Designing a nanobody against a bacterial MarR family regulator

A proline sat near the end of a helix on this bacterial MarR family transcriptional regulator, offering a small nonpolar ring to an approaching binder. The same helix carried an aspartate, an arginine and a glutamate, giving the site a mix of greasy and charged surfaces. The binder was a nanobody of 124 residues. Every structure and every verdict on binding here came from computation, with no laboratory measurement behind it.

Target sequence: MTFALLGAAHAVEDRIEGALSPLGLSLPKLNVLSILVDNGKPLSLGELAQRLACVRSNVTQLVDRLEGDGLVRRESDPQDRRSVRAVVTDAGRERQHAGSIALSKVQEEVSQQLAGFDSMHVERALSALQ

Starting nanobody: QVQLVESGGGLVQTGDSLRLSCAASGRLSGINVMGWFRQAPGKERELVAAINLKYGDTYYADFAKGRFTISRDNAKNMLYLRMSSLKPEDTAVYYCAAQEKRYGRGGYDTKYYWGQGTQVTVSS

Here is the predicted structure of the unmutated complex.
Amino acid sequence: MTFALLGAAHAVEDRIEGALSPLGLSLPKLNVLSILVDNGKPLSLGELAQRLACVRSNVTQLVDRLEGDGLVRRESDPQDRRSVRAVVTDAGRERQHAGSIALSKVQEEVSQQLAGFDSMHVERALSALQ
Amino acid sequence: QVQLVESGGGLVQTGDSLRLSCAASGRLSGINVMGWFRQAPGKERELVAAINLKYGDTYYADFAKGRFTISRDNAKNMLYLRMSSLKPEDTAVYYCAAQEKRYGRGGYDTKYYWGQGTQVTVSS
Repeated sequence: MTFALLGAAHAVEDRIEGALSPLGLSLPKLNVLSILVDNGKPLSLGELAQRLACVRSNVTQLVDRLEGDGLVRRESDPQDRRSVRAVVTDAGRERQHAGSIALSKVQEEVSQQLAGFDSMHVERALSALQ
Repeated sequence: QVQLVESGGGLVQTGDSLRLSCAASGRLSGINVMGWFRQAPGKERELVAAINLKYGDTYYADFAKGRFTISRDNAKNMLYLRMSSLKPEDTAVYYCAAQEKRYGRGGYDTKYYWGQGTQVTVSS
């Protein structure tokens, strides 16, 4: 059971990467874009880190990569010039939408592969491992 | 080290079709995505279309959807972009690109390889 679960997790991660990589995205990049799109207004990198439940240096690296891809831009906070805020670009909004669709398709594929099991039963069992 | 050579660009009229080709050579084992970018004068380079080489998933920018088709021939290491219903706004240098997935610190370090580009000019 243990190695089957590890193998399944790796396969799902690889499949998600396969769906997102043509967009120039990874799941962490998509999560940043989704937070920015849902917020609608610029967010500081500290606020992003809080929402992503990750350290500030990881957020800085993600924003650097997204900015290099033209999906996010940085701007100064008018009330605190030492503070940098991130905002999604038009291209970033387009990619976030496409990315969310791509992720949903993978989720549906996984659900179909688990057809024949009660999805709530499976989710409850997997939660017990967390 | 990956080498990408584009061909098939040229001068066409509005409404025409054109097929771009990209020949890939060198060490290809680490390449997970291939795609097409374009850059018009005075504008930033933008992604047009891309394909994941393992799963075949594709992405098209909104301006390309319904008009452009990306495809590949794995046996020949060729990538194609068929462009139809071309508009003057499609005038740009088109670049073939390959993305090498690198496993390192941070987990998301990728390397891009670029062709020299091929000019597409669409007259009105």

Residues are numbered sequentially along each chain, without an antibody numbering scheme. In the starting model, the nanobody's CDR2 loop lay along the target helix from D14 to the proline, P22. Framework residues met target L23, E94 and R95, while CDR3 reached target E17, S26 and P28. All replacements were made in the nanobody, and each mutant was compared with the baseline, the best design up to that point.

1. The first mutant combined Y55→T in CDR2 with Y108→S in CDR3. Y55 had hydrogen-bonded to target D14 and lain against R15 and G18, while Y108 had rested on target S26 and P28. The pair was predicted to diminish binding sharply, and no reliable complex emerged. Both replacements kept a hydroxyl but removed a ring, probably sacrificing reach and buried surface, though their effects could not be separated.

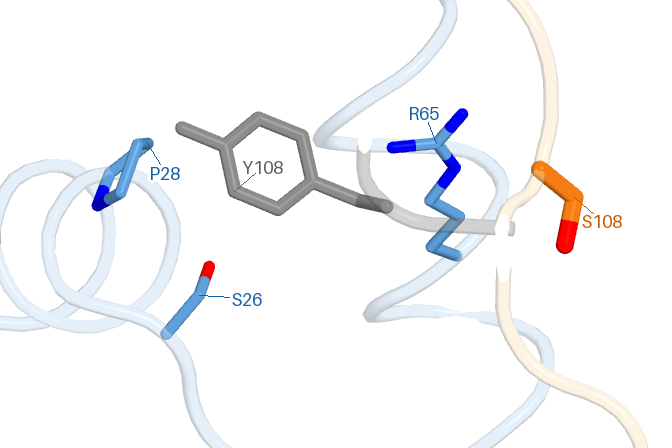
Y108→S, laid onto the baseline pose near target S26, P28 and R65, with the old side chain gray, the new one orange and target residues blue. Dashes in these pictures mark polar contacts in a single prediction; a bond that most other predictions lack is treated as absent in the text.

2. Next came T58→P and Y59→F, neighbors in CDR2. T58 had only grazed target P22, whereas Y59 had nestled among target P22, L23, R95 and A98. Predicted binding fell steeply, leaving the nanobody's placement uncertain. Proline may have distorted the backbone, or the tyrosine hydroxyl may have been missed.

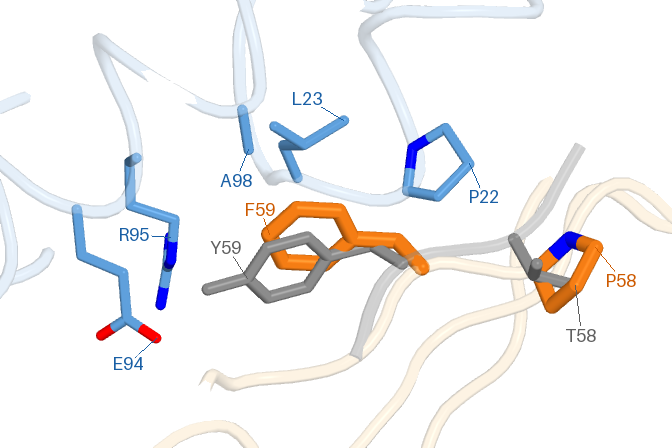
T58→P and Y59→F, laid onto the baseline pose beside target P22, L23, R95 and A98.

3. Y59→E changed the same tyrosine in its P22 and L23 niche, alongside G106→R at a CDR3 position that had brushed target R65. This mutant was predicted to diminish binding greatly and had no dependable docked structure. Glutamate would put a charge against largely nonpolar surface, and the new arginine might repel R65. Either could have been responsible.

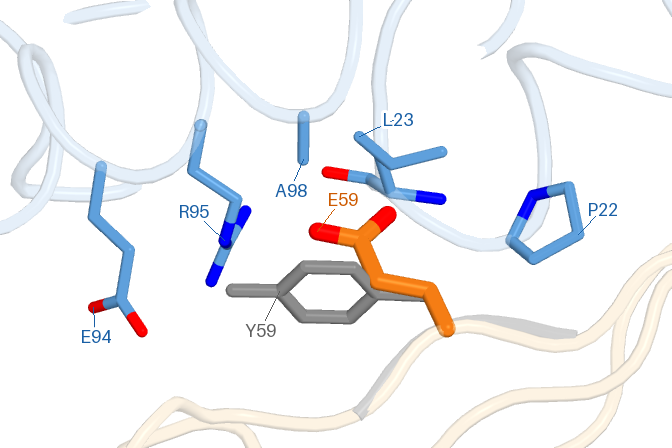
Y59→E on the baseline pose, among target P22, L23, E94, R95 and A98.

4. N52→T and D57→S altered two polar CDR2 residues. N52 had hydrogen-bonded to target S21 and touched G18 and P22, and D57 had formed a salt bridge with target R15 while lying over G18 and A19. A large loss of binding was predicted, with no trustworthy pose. Serine could not supply the charge, and threonine may have fallen short of S21.

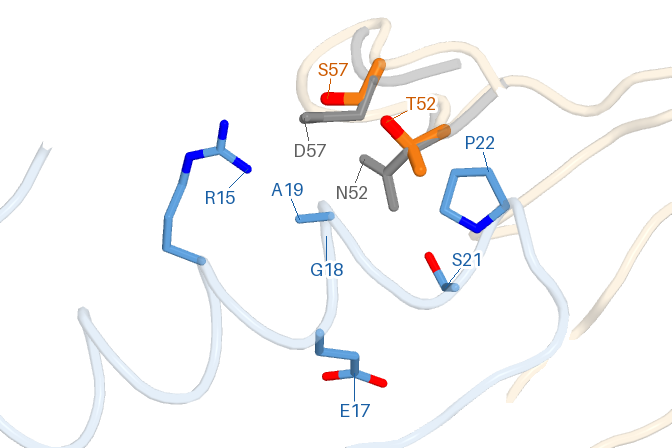
N52→T and D57→S on the baseline pose, facing target R15, G18, S21 and P22.

5. This mutant paired N32→D in CDR1 with K101→T in CDR3. N32 had lightly touched target E17 and S21, and K101 had made a salt bridge to E17. Together they were predicted to diminish binding severely, and the complex could not be placed with confidence. Removing a positive charge and adding a negative one beside a glutamate plausibly made the local electrostatics unfavorable.

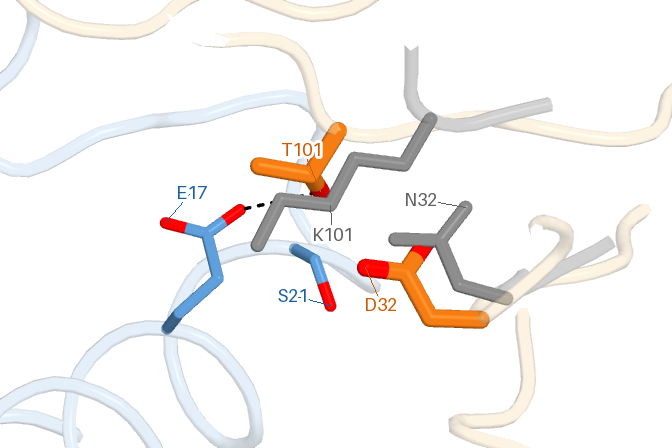
N32→D and K101→T near target E17 and S21.

6. I51→F and Y55→H both fell in CDR2, where I51 had skimmed target P22 and Y55 had covered D14, R15 and G18. Computed binding dropped a long way, without a settled pose. Histidine is aromatic and polar but shorter than tyrosine, so it may have missed D14. The bulkier phenylalanine could also have disturbed the loop.

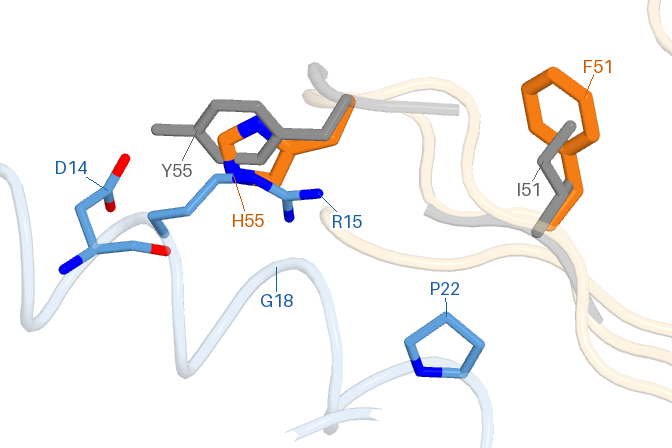
I51→F and Y55→H on the baseline pose, with target D14, R15, G18 and P22.

7. Y59→F returned, now with D109→Y in CDR3. Y59 had sat against target P22, L23, R95 and A98, and D109 had made only glancing contact with target R65. The combination was predicted to diminish binding heavily, again without a credible complex. Two poor results sharing Y59→F suggested that the hydroxyl mattered, but each included a second replacement, here one that removed an acid near an arginine.

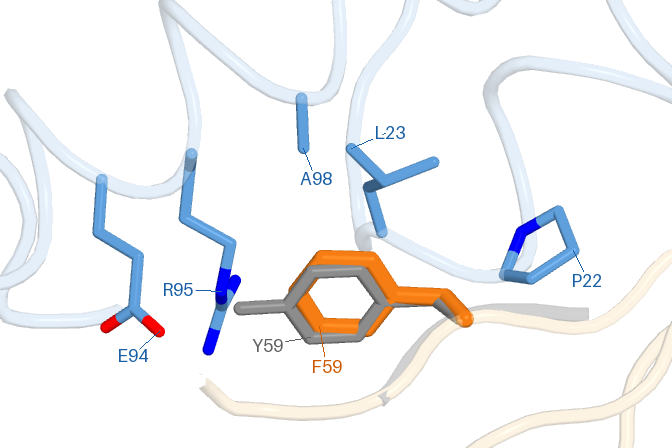
Y59→F on the baseline pose, surrounded by target P22, L23, R95 and A98.

8. Y108→W was tried alone, enlarging the CDR3 ring that had leaned on target S26 and P28. It was predicted to boost binding, and this mutant became the baseline. The tryptophan gave up those contacts and only brushed target R65. That did not explain the gain, although it suggested that the original tyrosine contacts were dispensable.

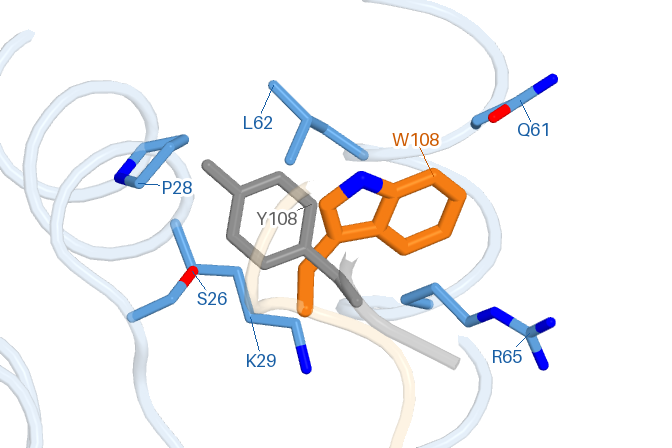
Y108→W with target S26, P28, L62 and R65.

9. On the new baseline, Y55→D was joined by W108→Q. Y55 had held its hydrogen bond to target D14, while W108 had just grazed target R65. The prediction was for greatly diminished binding, with no reliable pose. An aspartate facing D14 would exchange a hydrogen bond for likely repulsion, though the glutamine's share remained unknown.

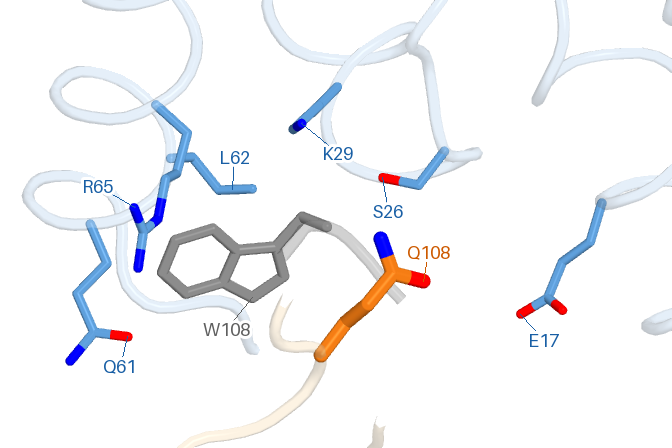
W108→Q on the baseline pose, near target S26, K29, L62 and R65.

10. D57→E lengthened by one carbon the CDR2 acid that had paired with target R15 and lain over G18 and A19. This alone was predicted to diminish binding drastically, and the docking became uncertain. Because the charge was preserved, geometry was the likely problem. Glycine and alanine let a binder come very close to a helix, perhaps too close for the longer side chain to fit.

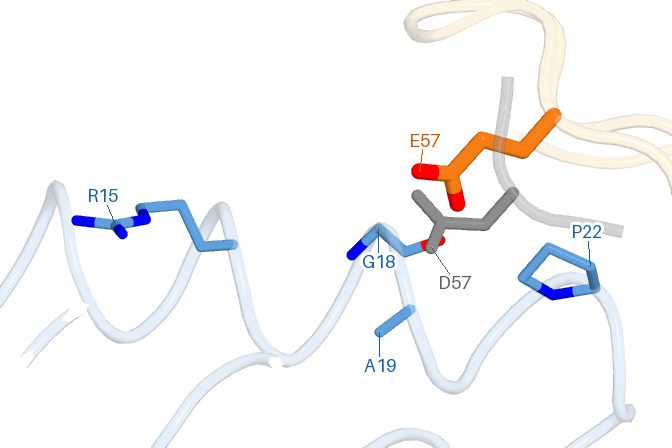
D57→E beside target R15, G18, A19 and P22.

11. Y55→L put an aliphatic side chain where the tyrosine had met target D14, R15 and G18. Predicted binding was far weaker, and no convincing complex formed in the model. This single replacement showed that hydrophobicity was not enough. Taken with the threonine, histidine and aspartate mutants, it suggested a need for a long, flat ring tipped with a hydrogen-bond donor.

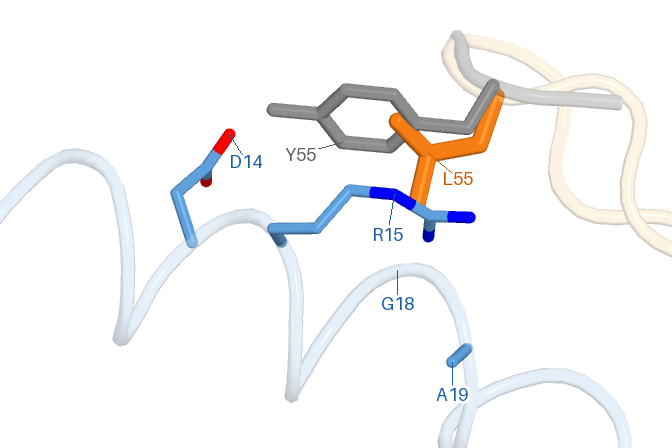
Y55→L on the baseline pose, opposite target D14, R15, G18 and A19.

12. D57→N and D109→E changed two aspartates. D57 had bridged to target R15, and in this baseline D109 had formed a salt bridge with target R65. The mutant was predicted to diminish binding steeply and lacked a dependable pose. Asparagine kept the size of D57 without its charge, the reverse of the glutamate mutant, so both properties may have been needed. The longer acid at 109 could also have contributed.

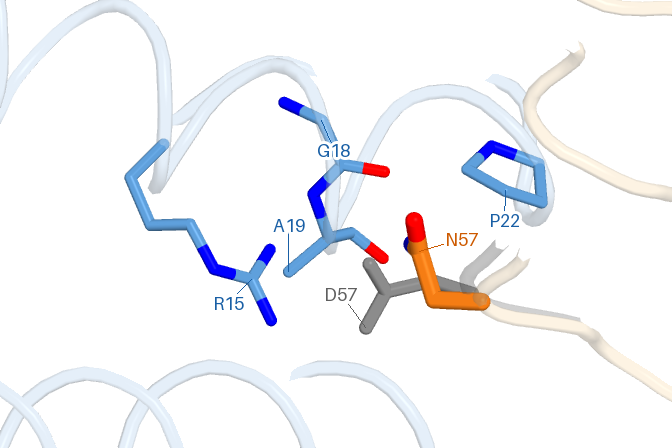
D57→N on the baseline pose, next to target R15, G18, A19 and P22.

13. G106→L added a side chain at a CDR3 position that had no lasting target contact in the baseline. Binding was predicted to diminish greatly. Yet the leucine touched target N58, and nanobody Y59 gained a hydrogen bond to target R95, so the contacts did not account for the loss. The loop may have needed glycine's backbone freedom, which would also fit the earlier arginine mutant.

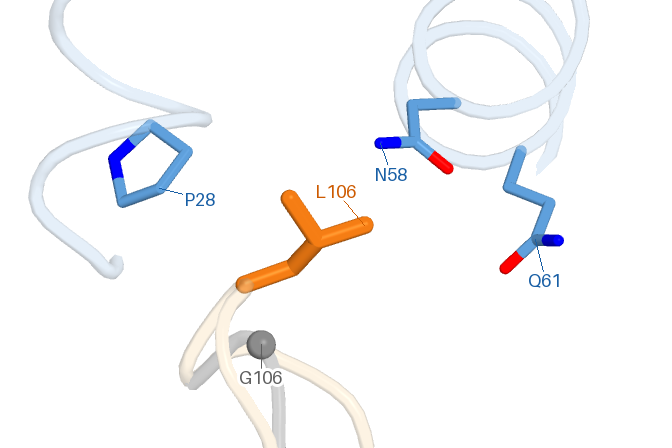
G106→L near target P28, N58 and Q61.

14. Y103→S and W108→G removed two aromatic rings from CDR3. Y103 had no persistent target contact, and W108 had only skimmed target R65. The pair was predicted to boost binding, and both were carried into the baseline. S103 stayed clear of the target and G108 still brushed R65, leaving no obvious explanation in the contacts. A less bulky loop may have settled more easily, but neither replacement could be credited alone.

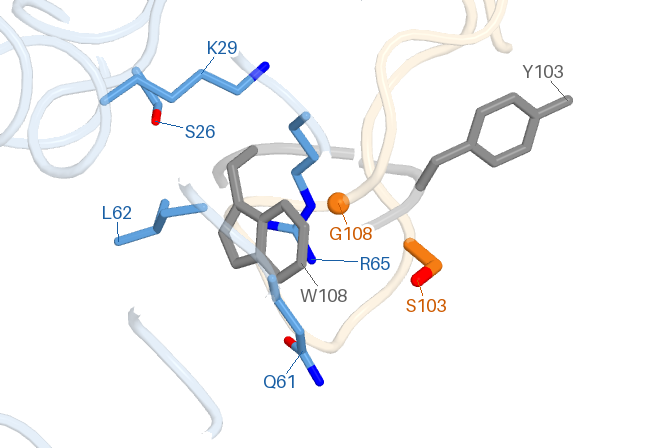
Y103→S and W108→G, with target S26, K29, L62 and R65.

15. R105→S shortened a CDR3 residue that had made no regular contact with the target. Predicted binding was essentially unchanged, so the baseline kept its arginine. The serine did not engage the target either, as would be expected of a position facing solvent.

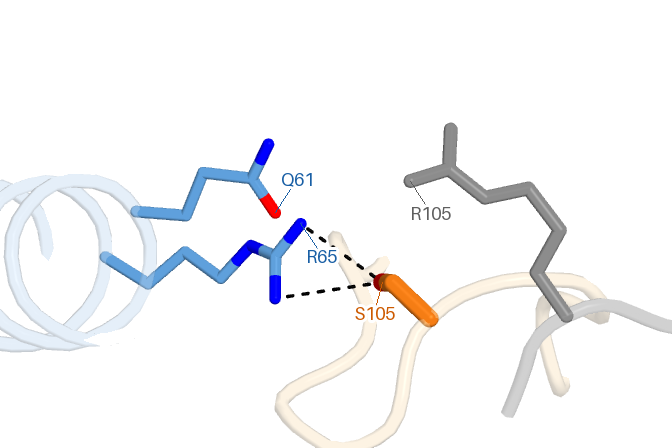
R105→S in the vicinity of target Q61 and R65.

16. M34→L in CDR1 came with T110→D in CDR3, and neither original residue had touched the target consistently. A boost in binding was predicted, making this the new baseline. The new side chains also stayed off the target, but framework L47 picked up a contact with target L23, one also seen in the starting model. The benefit was probably indirect, perhaps through internal packing or overall charge, and could not be assigned to either replacement.

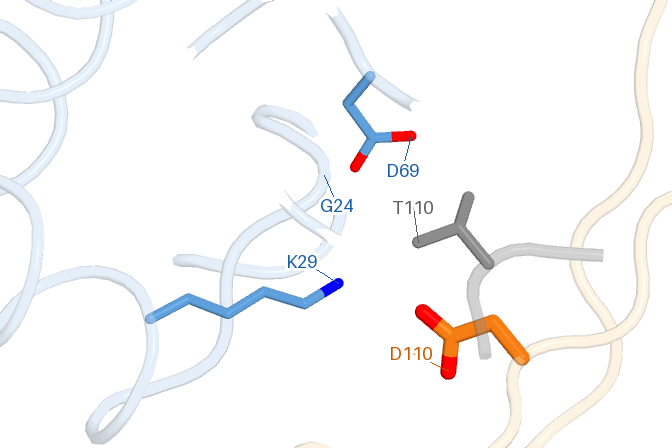
T110→D with target G24, K29 and D69.

17. Q99→R and G108→Y both enlarged CDR3 residues, which had lightly touched target S21 and R65, respectively. Binding was predicted to stay about level, and the baseline stood. R99 hydrogen-bonded to the backbone of target S21, while Y108 rested on target L62 and made a backbone hydrogen bond with R65. The cost of ordering and desolvating larger side chains may have offset these additions.

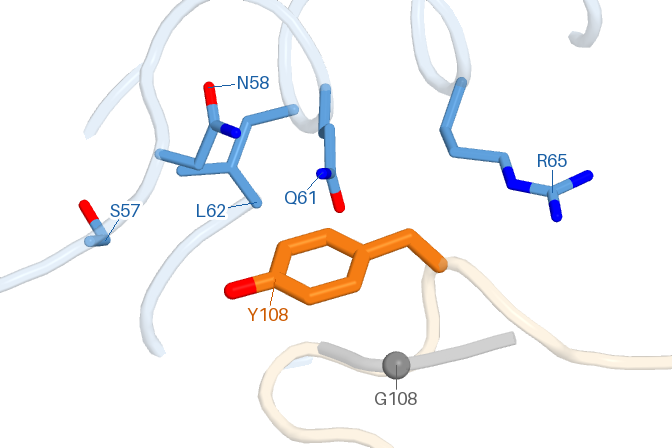
G108→Y near target N58, Q61, L62 and R65.

The best design was mutant 16, which differed from the start by M34→L, Y103→S, Y108→G and T110→D. It was predicted to bind far better than the starting nanobody, with a confidently modelled interface.

Final nanobody: QVQLVESGGGLVQTGDSLRLSCAASGRLSGINVLGWFRQAPGKERELVAAINLKYGDTYYADFAKGRFTISRDNAKNMLYLRMSSLKPEDTAVYYCAAQEKRSGRGGGDDKYYWGQGTQVTVSS

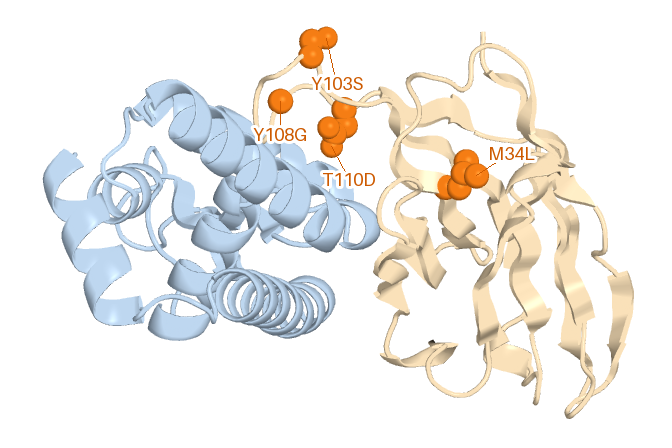
The final complex, with the target pale blue, the nanobody pale orange and side chains that differ from the start as orange spheres.

Against this target, the predictions favored an intact CDR2 along the D14 to P22 helix. The clearest preferences were tyrosine at nanobody position 55, covering target R15 and G18 and hydrogen-bonding to D14, and a short acid at 57 for target R15. Evidence from paired replacements also supported keeping N52 for target S21 and Y59, whose ring met target P22 and L23 and which hydrogen-bonded to R95 in the final model. Nanobody K54 paired with target D14, and V33, L47, A50 and D62 completed this face, though none of these was varied.

In CDR3, the favored design met target R65 with the backbone of G107 and the charge of D109, kept glycine at 106, and needed no large side chain at 103 or 108. The predictions argued against even conservative replacements at 55 and 57, against bulk at 106, and probably against making the surface facing target E17 more negative. Extra contacts did not by themselves improve predicted binding, and the gains came from positions at the edge of the interface or away from it.